Designing a minibinder against a DUF1573 domain

The target is a DUF1573 domain-containing protein from Hydrotalea, and the sequence may cover just one of its domains.

Target sequence: MNKVKRNGSMLFAAFLILLLGSCNNQSNKNPYENHLGIRPATIAQLDTTNYTTIQWQDTITHLGHLFYGDTILINYSFKNTGNGPLYLTEVRPGCGCTVADYPRNAILPGNSGILQAKYTTEGFPGPVKKYITVKSNTSNGIFHQLQFDATLSKDSLPHKNKIYIK

Starting binder sequence: GVSMDEDGNLIINFEGREFRFNLADSDDQFDFMDYLMDVSEEDARRIMREARREARKQGIDINELFGREDDESFDEFIRNMFRQ

Here is the predicted structure of the unmutated complex.
């Protein structure tokens, strides 16, 4: 009776226990939660046998012609296409751009996330290409490269403080 | 040229400079990706081909270290790094 507290049937008790176990397992656990304070993303990266898969909508963004003094926010959408929790375990922007935001918690199977880059138009005029390198617990590639390009000009039309979202 | 030392470090001699990467180390993996972005696509593809050859002599699969299924999958990743 310790498996089912409500009713005395052995058969009914066994089925009820299985149902309760499934619900508890789903609702309350990050499989990478750690009692030692180690980040779940770190543990997920080491657990190669339970890697998931990732799909980026687009990895290259063409910003076109830009003038100095603008801020460009670039969104890179991705989906967890595998069967385990997805982490972007480390994100490293190349020189000249920053990462404005990305999900630090798990993206569950079938769900999507957004990595947002921030680019302020300054530096040398002419063609530019910037990249962000992403590490993830994914069997279809541990490293992923996100990119954007533009052509910068110092000769601007009268405008200021524009923020573009691409 | 490209070689691998007995400790498994990838050694690249390019334009009179020597670069060393421990591909089991996460920071060196990122530095290697940065290095590949800083050379031409032709040189990056050649360096990767030579690196895979040298690693295989020591039983190291570079594709597995970077989560790629095979040489073609990794070559596609490199091609996408340079896509216009």

All structures and binding effects described here are computed predictions, and none has been measured.

1. What does F30Y, in the binder's first helix, do to the starting design? Prediction: It is expected to reduce affinity sharply. F30 rests against the target's E90, R92, T133, K135 and F143, where a phenyl ring can cover the nonpolar parts of several side chains. With tyrosine, no binding arrangement can be modelled reliably. The only addition is a hydroxyl, which suggests that this site has little room or tolerance for a polar tip. The starting design remains the running best.

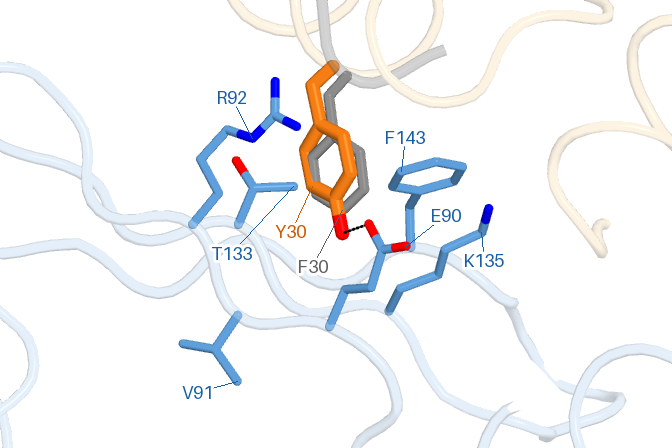
F30Y beside target E90, R92, T133, K135 and F143, with the old side chain gray, the new one orange and target residues blue. Here and below, any dashes link polar atoms that lie close in one sampled model; only those that persist from model to model count as bonds in the text.

2. How does the binder respond to M81Q with F82M, around its fourth helix? Prediction: Predicted affinity falls. M81 lies against target Q145 and hydrogen-bonds through its backbone to Q147, whereas Q81 only grazes K129 and Q147. F82 makes slight contact with that same pair, and M82 has no lasting partner. Elsewhere, the binder's F66, G67 and R68 lose contacts with target G141 and I142, while its L65 gains backbone hydrogen bonds with I142 and F143, and its E76 bonds to T59. The interface seems to shift, though neither substitution can be blamed alone. Both are dropped.

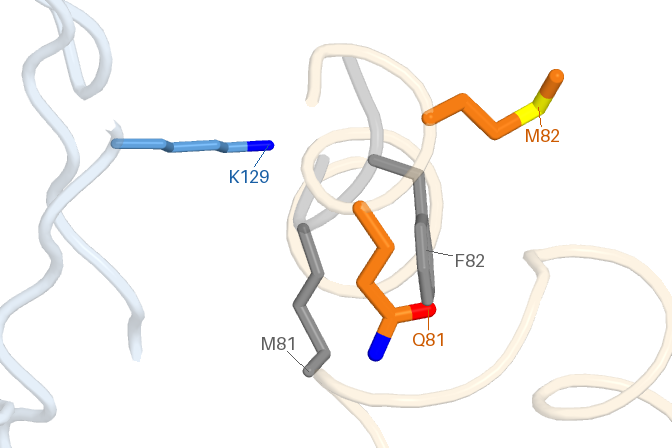
M81Q and F82M near target K129, with the old binder laid onto the new pose.

3. What happens with F30N in the first helix and F77I in the fourth? Prediction: The pair is predicted to be very damaging. F30 covers the patch around target T133, and F77 leans on target F143 and H144. Asparagine is small and polar, and isoleucine lacks a flat ring, so either could leave surface poorly covered. The variant cannot be placed dependably on the target, and the two effects cannot be separated. Both phenylalanines stay.

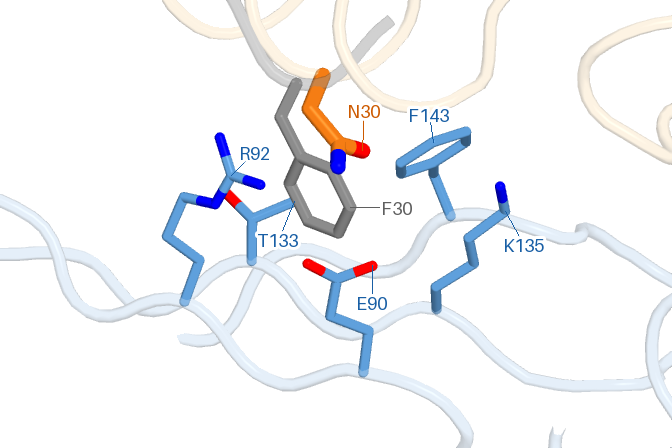
F30N laid onto the earlier design's pose, with target E90, R92, T133, K135 and F143.

4. What is the effect of D27H, in the first helix? Prediction: This substitution is expected to reduce affinity. D27 forms a salt bridge with target R92 but also sits near the like-charged E90. Histidine would remove both the attraction and the repulsion, and its placement in the complex is uncertain. A reasonable inference is that the salt bridge is worth more than the repulsion costs, so D27 stays.

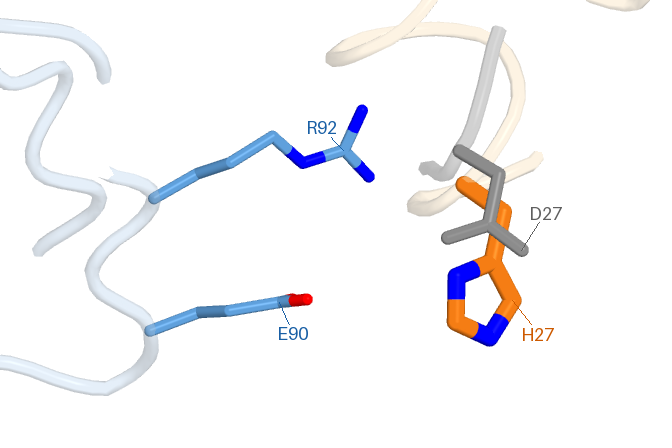
D27H beside target E90 and R92.

5. How does the design fare with M37N in the first helix and Q58E in the second? Prediction: Predicted affinity rises. M37 lies against target Y131 and Q145. N37 keeps the Y131 contact and adds a hydrogen bond to Q145, a natural pairing of amides. Position 58 has no persistent target contact with either side chain. The binder's L65 now engages target I142 and F143, and its R83 backbone bonds to Q147, while F66, G67 and R68 give up contacts with G141 and I142. The N37 hydrogen bond is a plausible cause, but it is not isolated from Q58E. Both substitutions enter the running best.

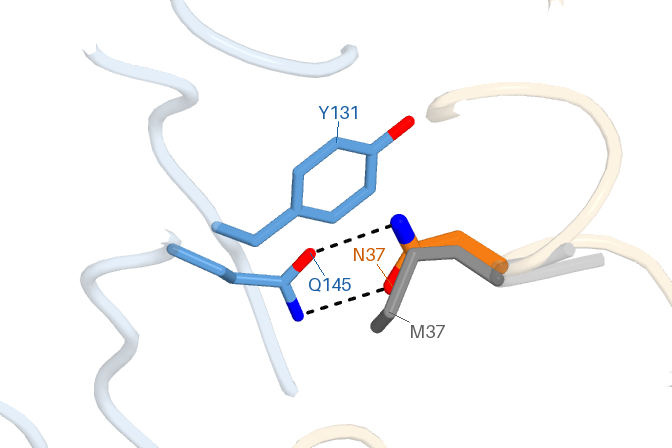
M37N beside target Y131 and Q145.

6. What does G67A, in the loop after the third helix, do to the running best? Prediction: Predicted affinity falls steeply. Here G67 only brushes the target loop at S139, N140 and G141, and the alanine variant yields no trustworthy model of the complex. Alanine adds a methyl group and restricts the backbone, which might not suit this arrangement of the loop, but such faint contacts do not explain so large a loss. The substitution is not kept.

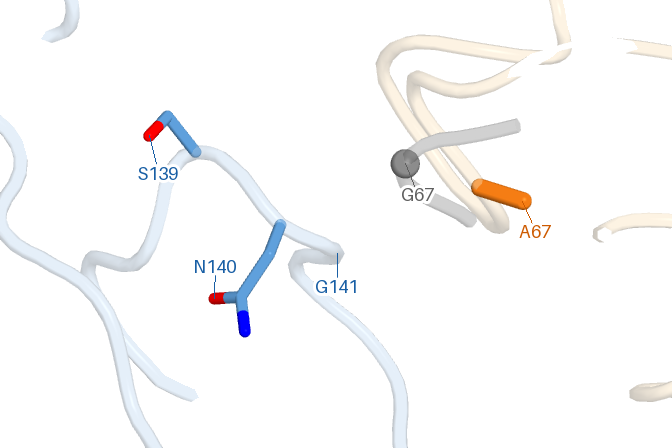
G67A laid onto the earlier design's pose, with target S139, N140 and G141.

7. What follows from S26N with N37D, both in the first helix? Prediction: Together they are expected to reduce affinity greatly. S26 hydrogen-bonds to target E90 and K135, and the longer asparagine may not fit that geometry. N37 touches Y131 and bonds to Q145, and aspartate would exchange its donor group for a negative charge. The binding mode becomes uncertain, and either substitution could be responsible. The running best is unchanged.

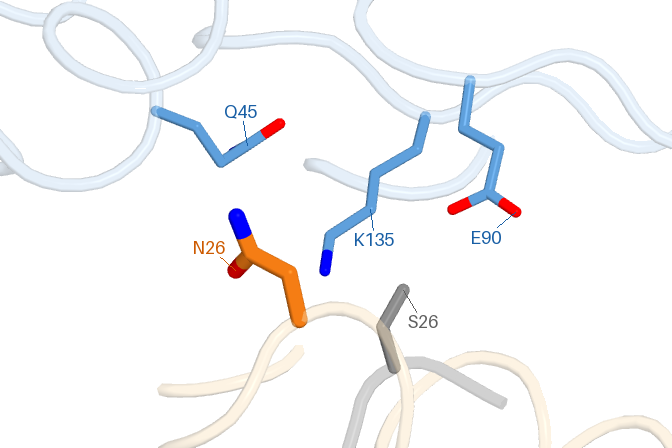
S26N near target Q45, E90 and K135.

8. How does E64A, in the third helix, affect the design? Prediction: It is predicted to be advantageous. E64 makes only glancing contact with target T48, G141 and I142, and A64 has no lasting contact, so no new interaction at this position explains the gain. Alanine favors helices, and it may help to remove a charge that has no complementary partner nearby. E64A joins the running best.

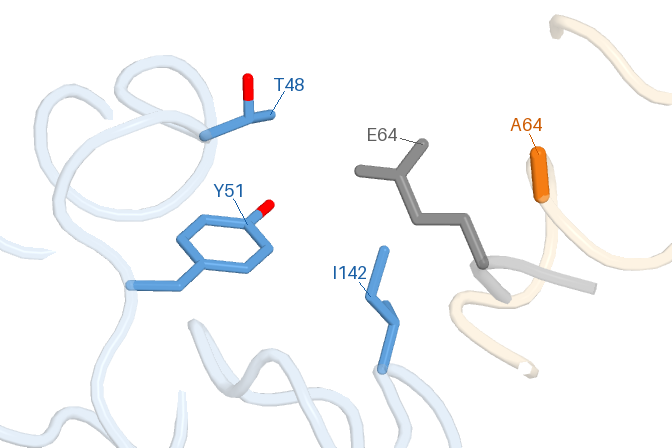
E64A near target T48, Y51 and I142.

9. What comes of F30D with N37I, both in the first helix? Prediction: The combination is predicted to be severely damaging. Aspartate replaces the ring that covers target T133 and F143 with a short, charged group that could also repel E90. Isoleucine cannot reproduce the hydrogen bond from N37 to Q145. No convincing complex emerges, which fits the earlier losses whenever F30 is replaced, although N37I may contribute. Neither is carried forward.

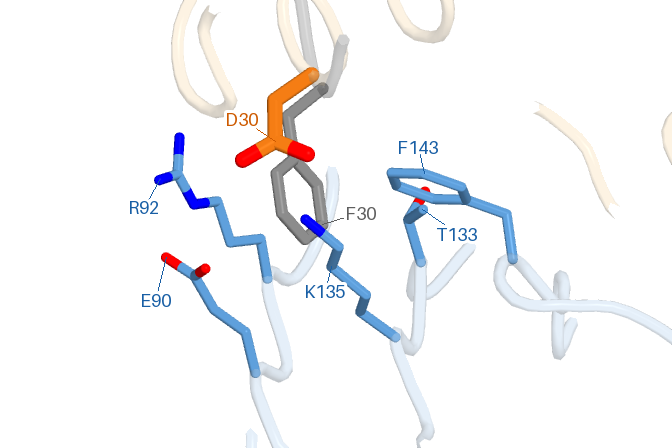
F30D laid onto the earlier design's pose, with target E90, R92, T133, K135 and F143.

10. What does Y35F, in the first helix, change? Prediction: It is predicted to be tolerated, with affinity about the same. Neither ring makes sustained contact with the target, so the lost hydroxyl apparently has no role at the interface. The running best keeps Y35.

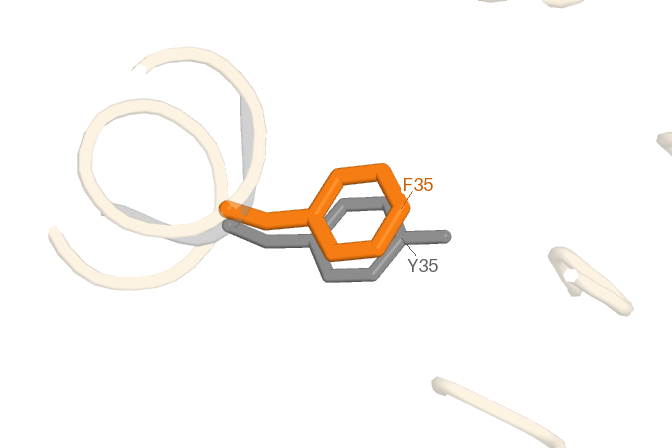
Y35F, with no target residue close enough to be drawn.

11. How does the binder fare with F30Y in the first helix and F66M in the third? Prediction: Predicted affinity drops a long way. F30 occupies its patch beside target F143, while F66 also touches F143 and forms a backbone hydrogen bond with I142. Methionine could keep that bond but offers no aromatic face. The variant has no reliable placement on the target. Since F30Y alone gives a similar result in the starting design, it may be enough to explain this one, and the effect of F66M stays unknown. Both are discarded.

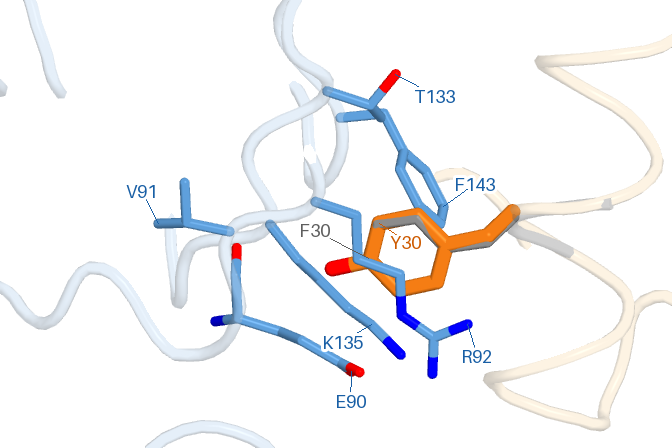
F30Y beside target E90, R92, T133, K135 and F143.

12. What is the effect of K57R, in the second helix? Prediction: Predicted affinity is essentially unchanged. Both side chains are long and positively charged, and neither engages the target consistently, so a neutral result is unsurprising. The running best retains K57.

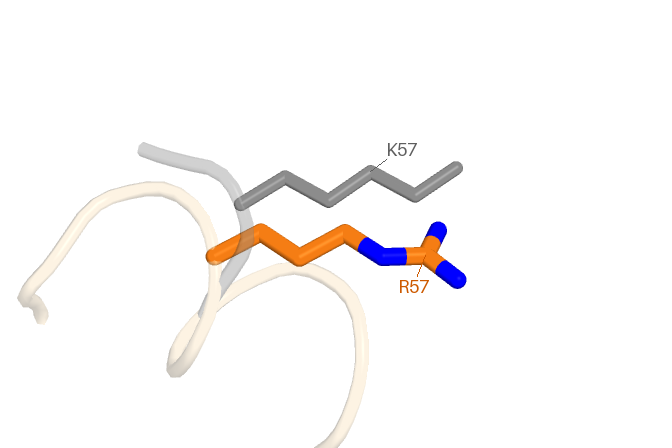
K57R, with no target residue close enough to be drawn.

13. What does the loop substitution G67A do now that the running best carries E64A? Prediction: It is expected to enhance affinity. In this background, G67 forms a backbone hydrogen bond with target G141. A67 preserves it and also nestles against Y51, S139 and G141, so the methyl appears to fill a small space. The opposite result in design 6 comes from a binder that differs only at position 64. E64A may therefore let the loop sit where alanine fits, though the uncertain model in design 6 limits the comparison. G67A is added to the running best.

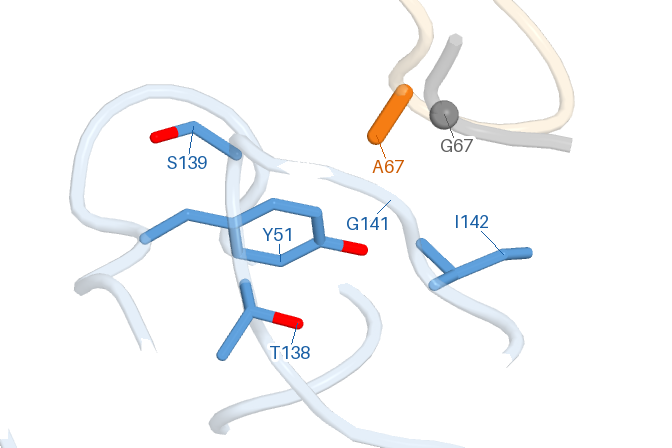
G67A beside target Y51, T138, S139, G141 and I142.

14. What happens with N37I in the first helix and F66V in the third? Prediction: This pair is expected to reduce affinity substantially. N37 lies against target Y131 and bonds to Q145, while F66 rests on I142 and F143. Isoleucine has no side-chain hydrogen-bonding group, and valine is probably too short to match the reach of phenylalanine. The complex cannot be modelled with confidence, and the share of each substitution is unresolved. Neither is kept.

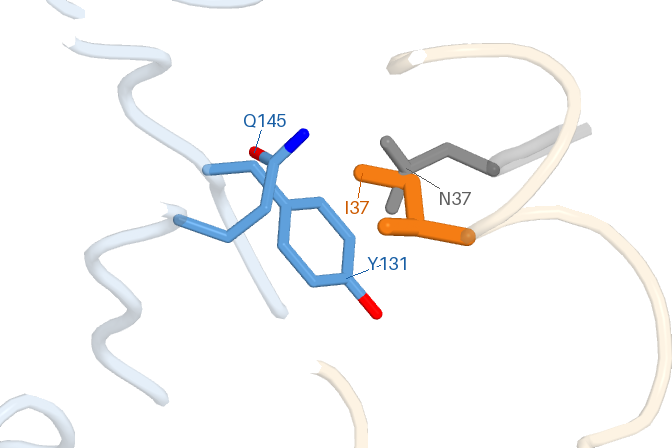
N37I beside target Y131 and Q145.

15. How does the design respond to D34I, in the first helix? Prediction: Predicted affinity falls markedly. D34 hydrogen-bonds to target Y131, as suits a carboxylate facing a tyrosine hydroxyl. I34 cannot do so and merely skims T133. The binder also loses the contact of M33 with T133 and the backbone bond from M81 to K129, suggesting that D34 helps seat the wider interface. D34 stays.

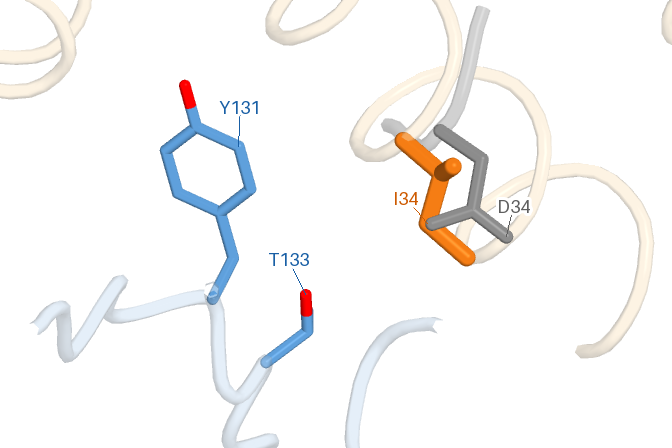
D34I beside target Y131 and T133.

The best design overall is design 13, which carries M37N, Q58E, E64A and G67A. Its predicted affinity is far above that of the starting design, and its interface is modelled with confidence.

Final binder sequence: GVSMDEDGNLIINFEGREFRFNLADSDDQFDFMDYLNDVSEEDARRIMREARREARKEGIDINALFAREDDESFDEFIRNMFRQ

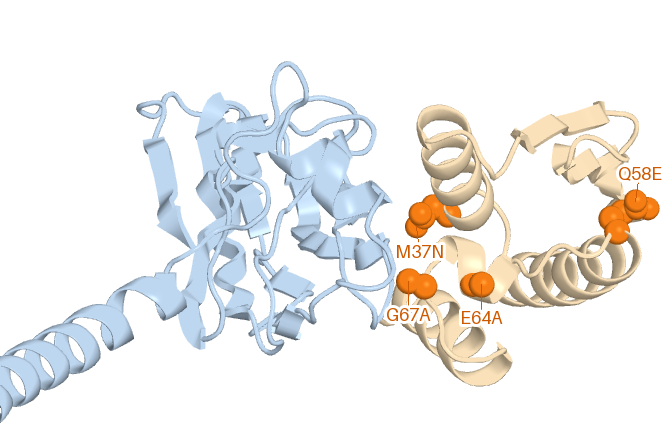
The whole final complex, with the target pale blue, the binder pale orange and side chains that differ from the start as orange spheres.

The predictions favor a binder that surrounds target F143 with nonpolar side chains. Phenylalanine at binder position 30 has the clearest support, since even tyrosine fares badly. M33, F66 and F77 complete the cluster, although none is tested alone.

Around this core, the models favor well-matched polar groups: D27 for a salt bridge with target R92, and D34 for a hydrogen bond to Y131. S26 bonding to E90 and K135, and N37 bonding to Q145, are supported only by paired substitutions. Near the target's S139 to I142 loop, small side chains are preferred, with alanine at binder position 64 and, once that is present, at 67. Conservative substitutions at 35 and 57 make little difference. The predictions argue against polar or charged groups at 30, losing the acid at 27 or 34, and replacing M81 and F82 together with glutamine and methionine.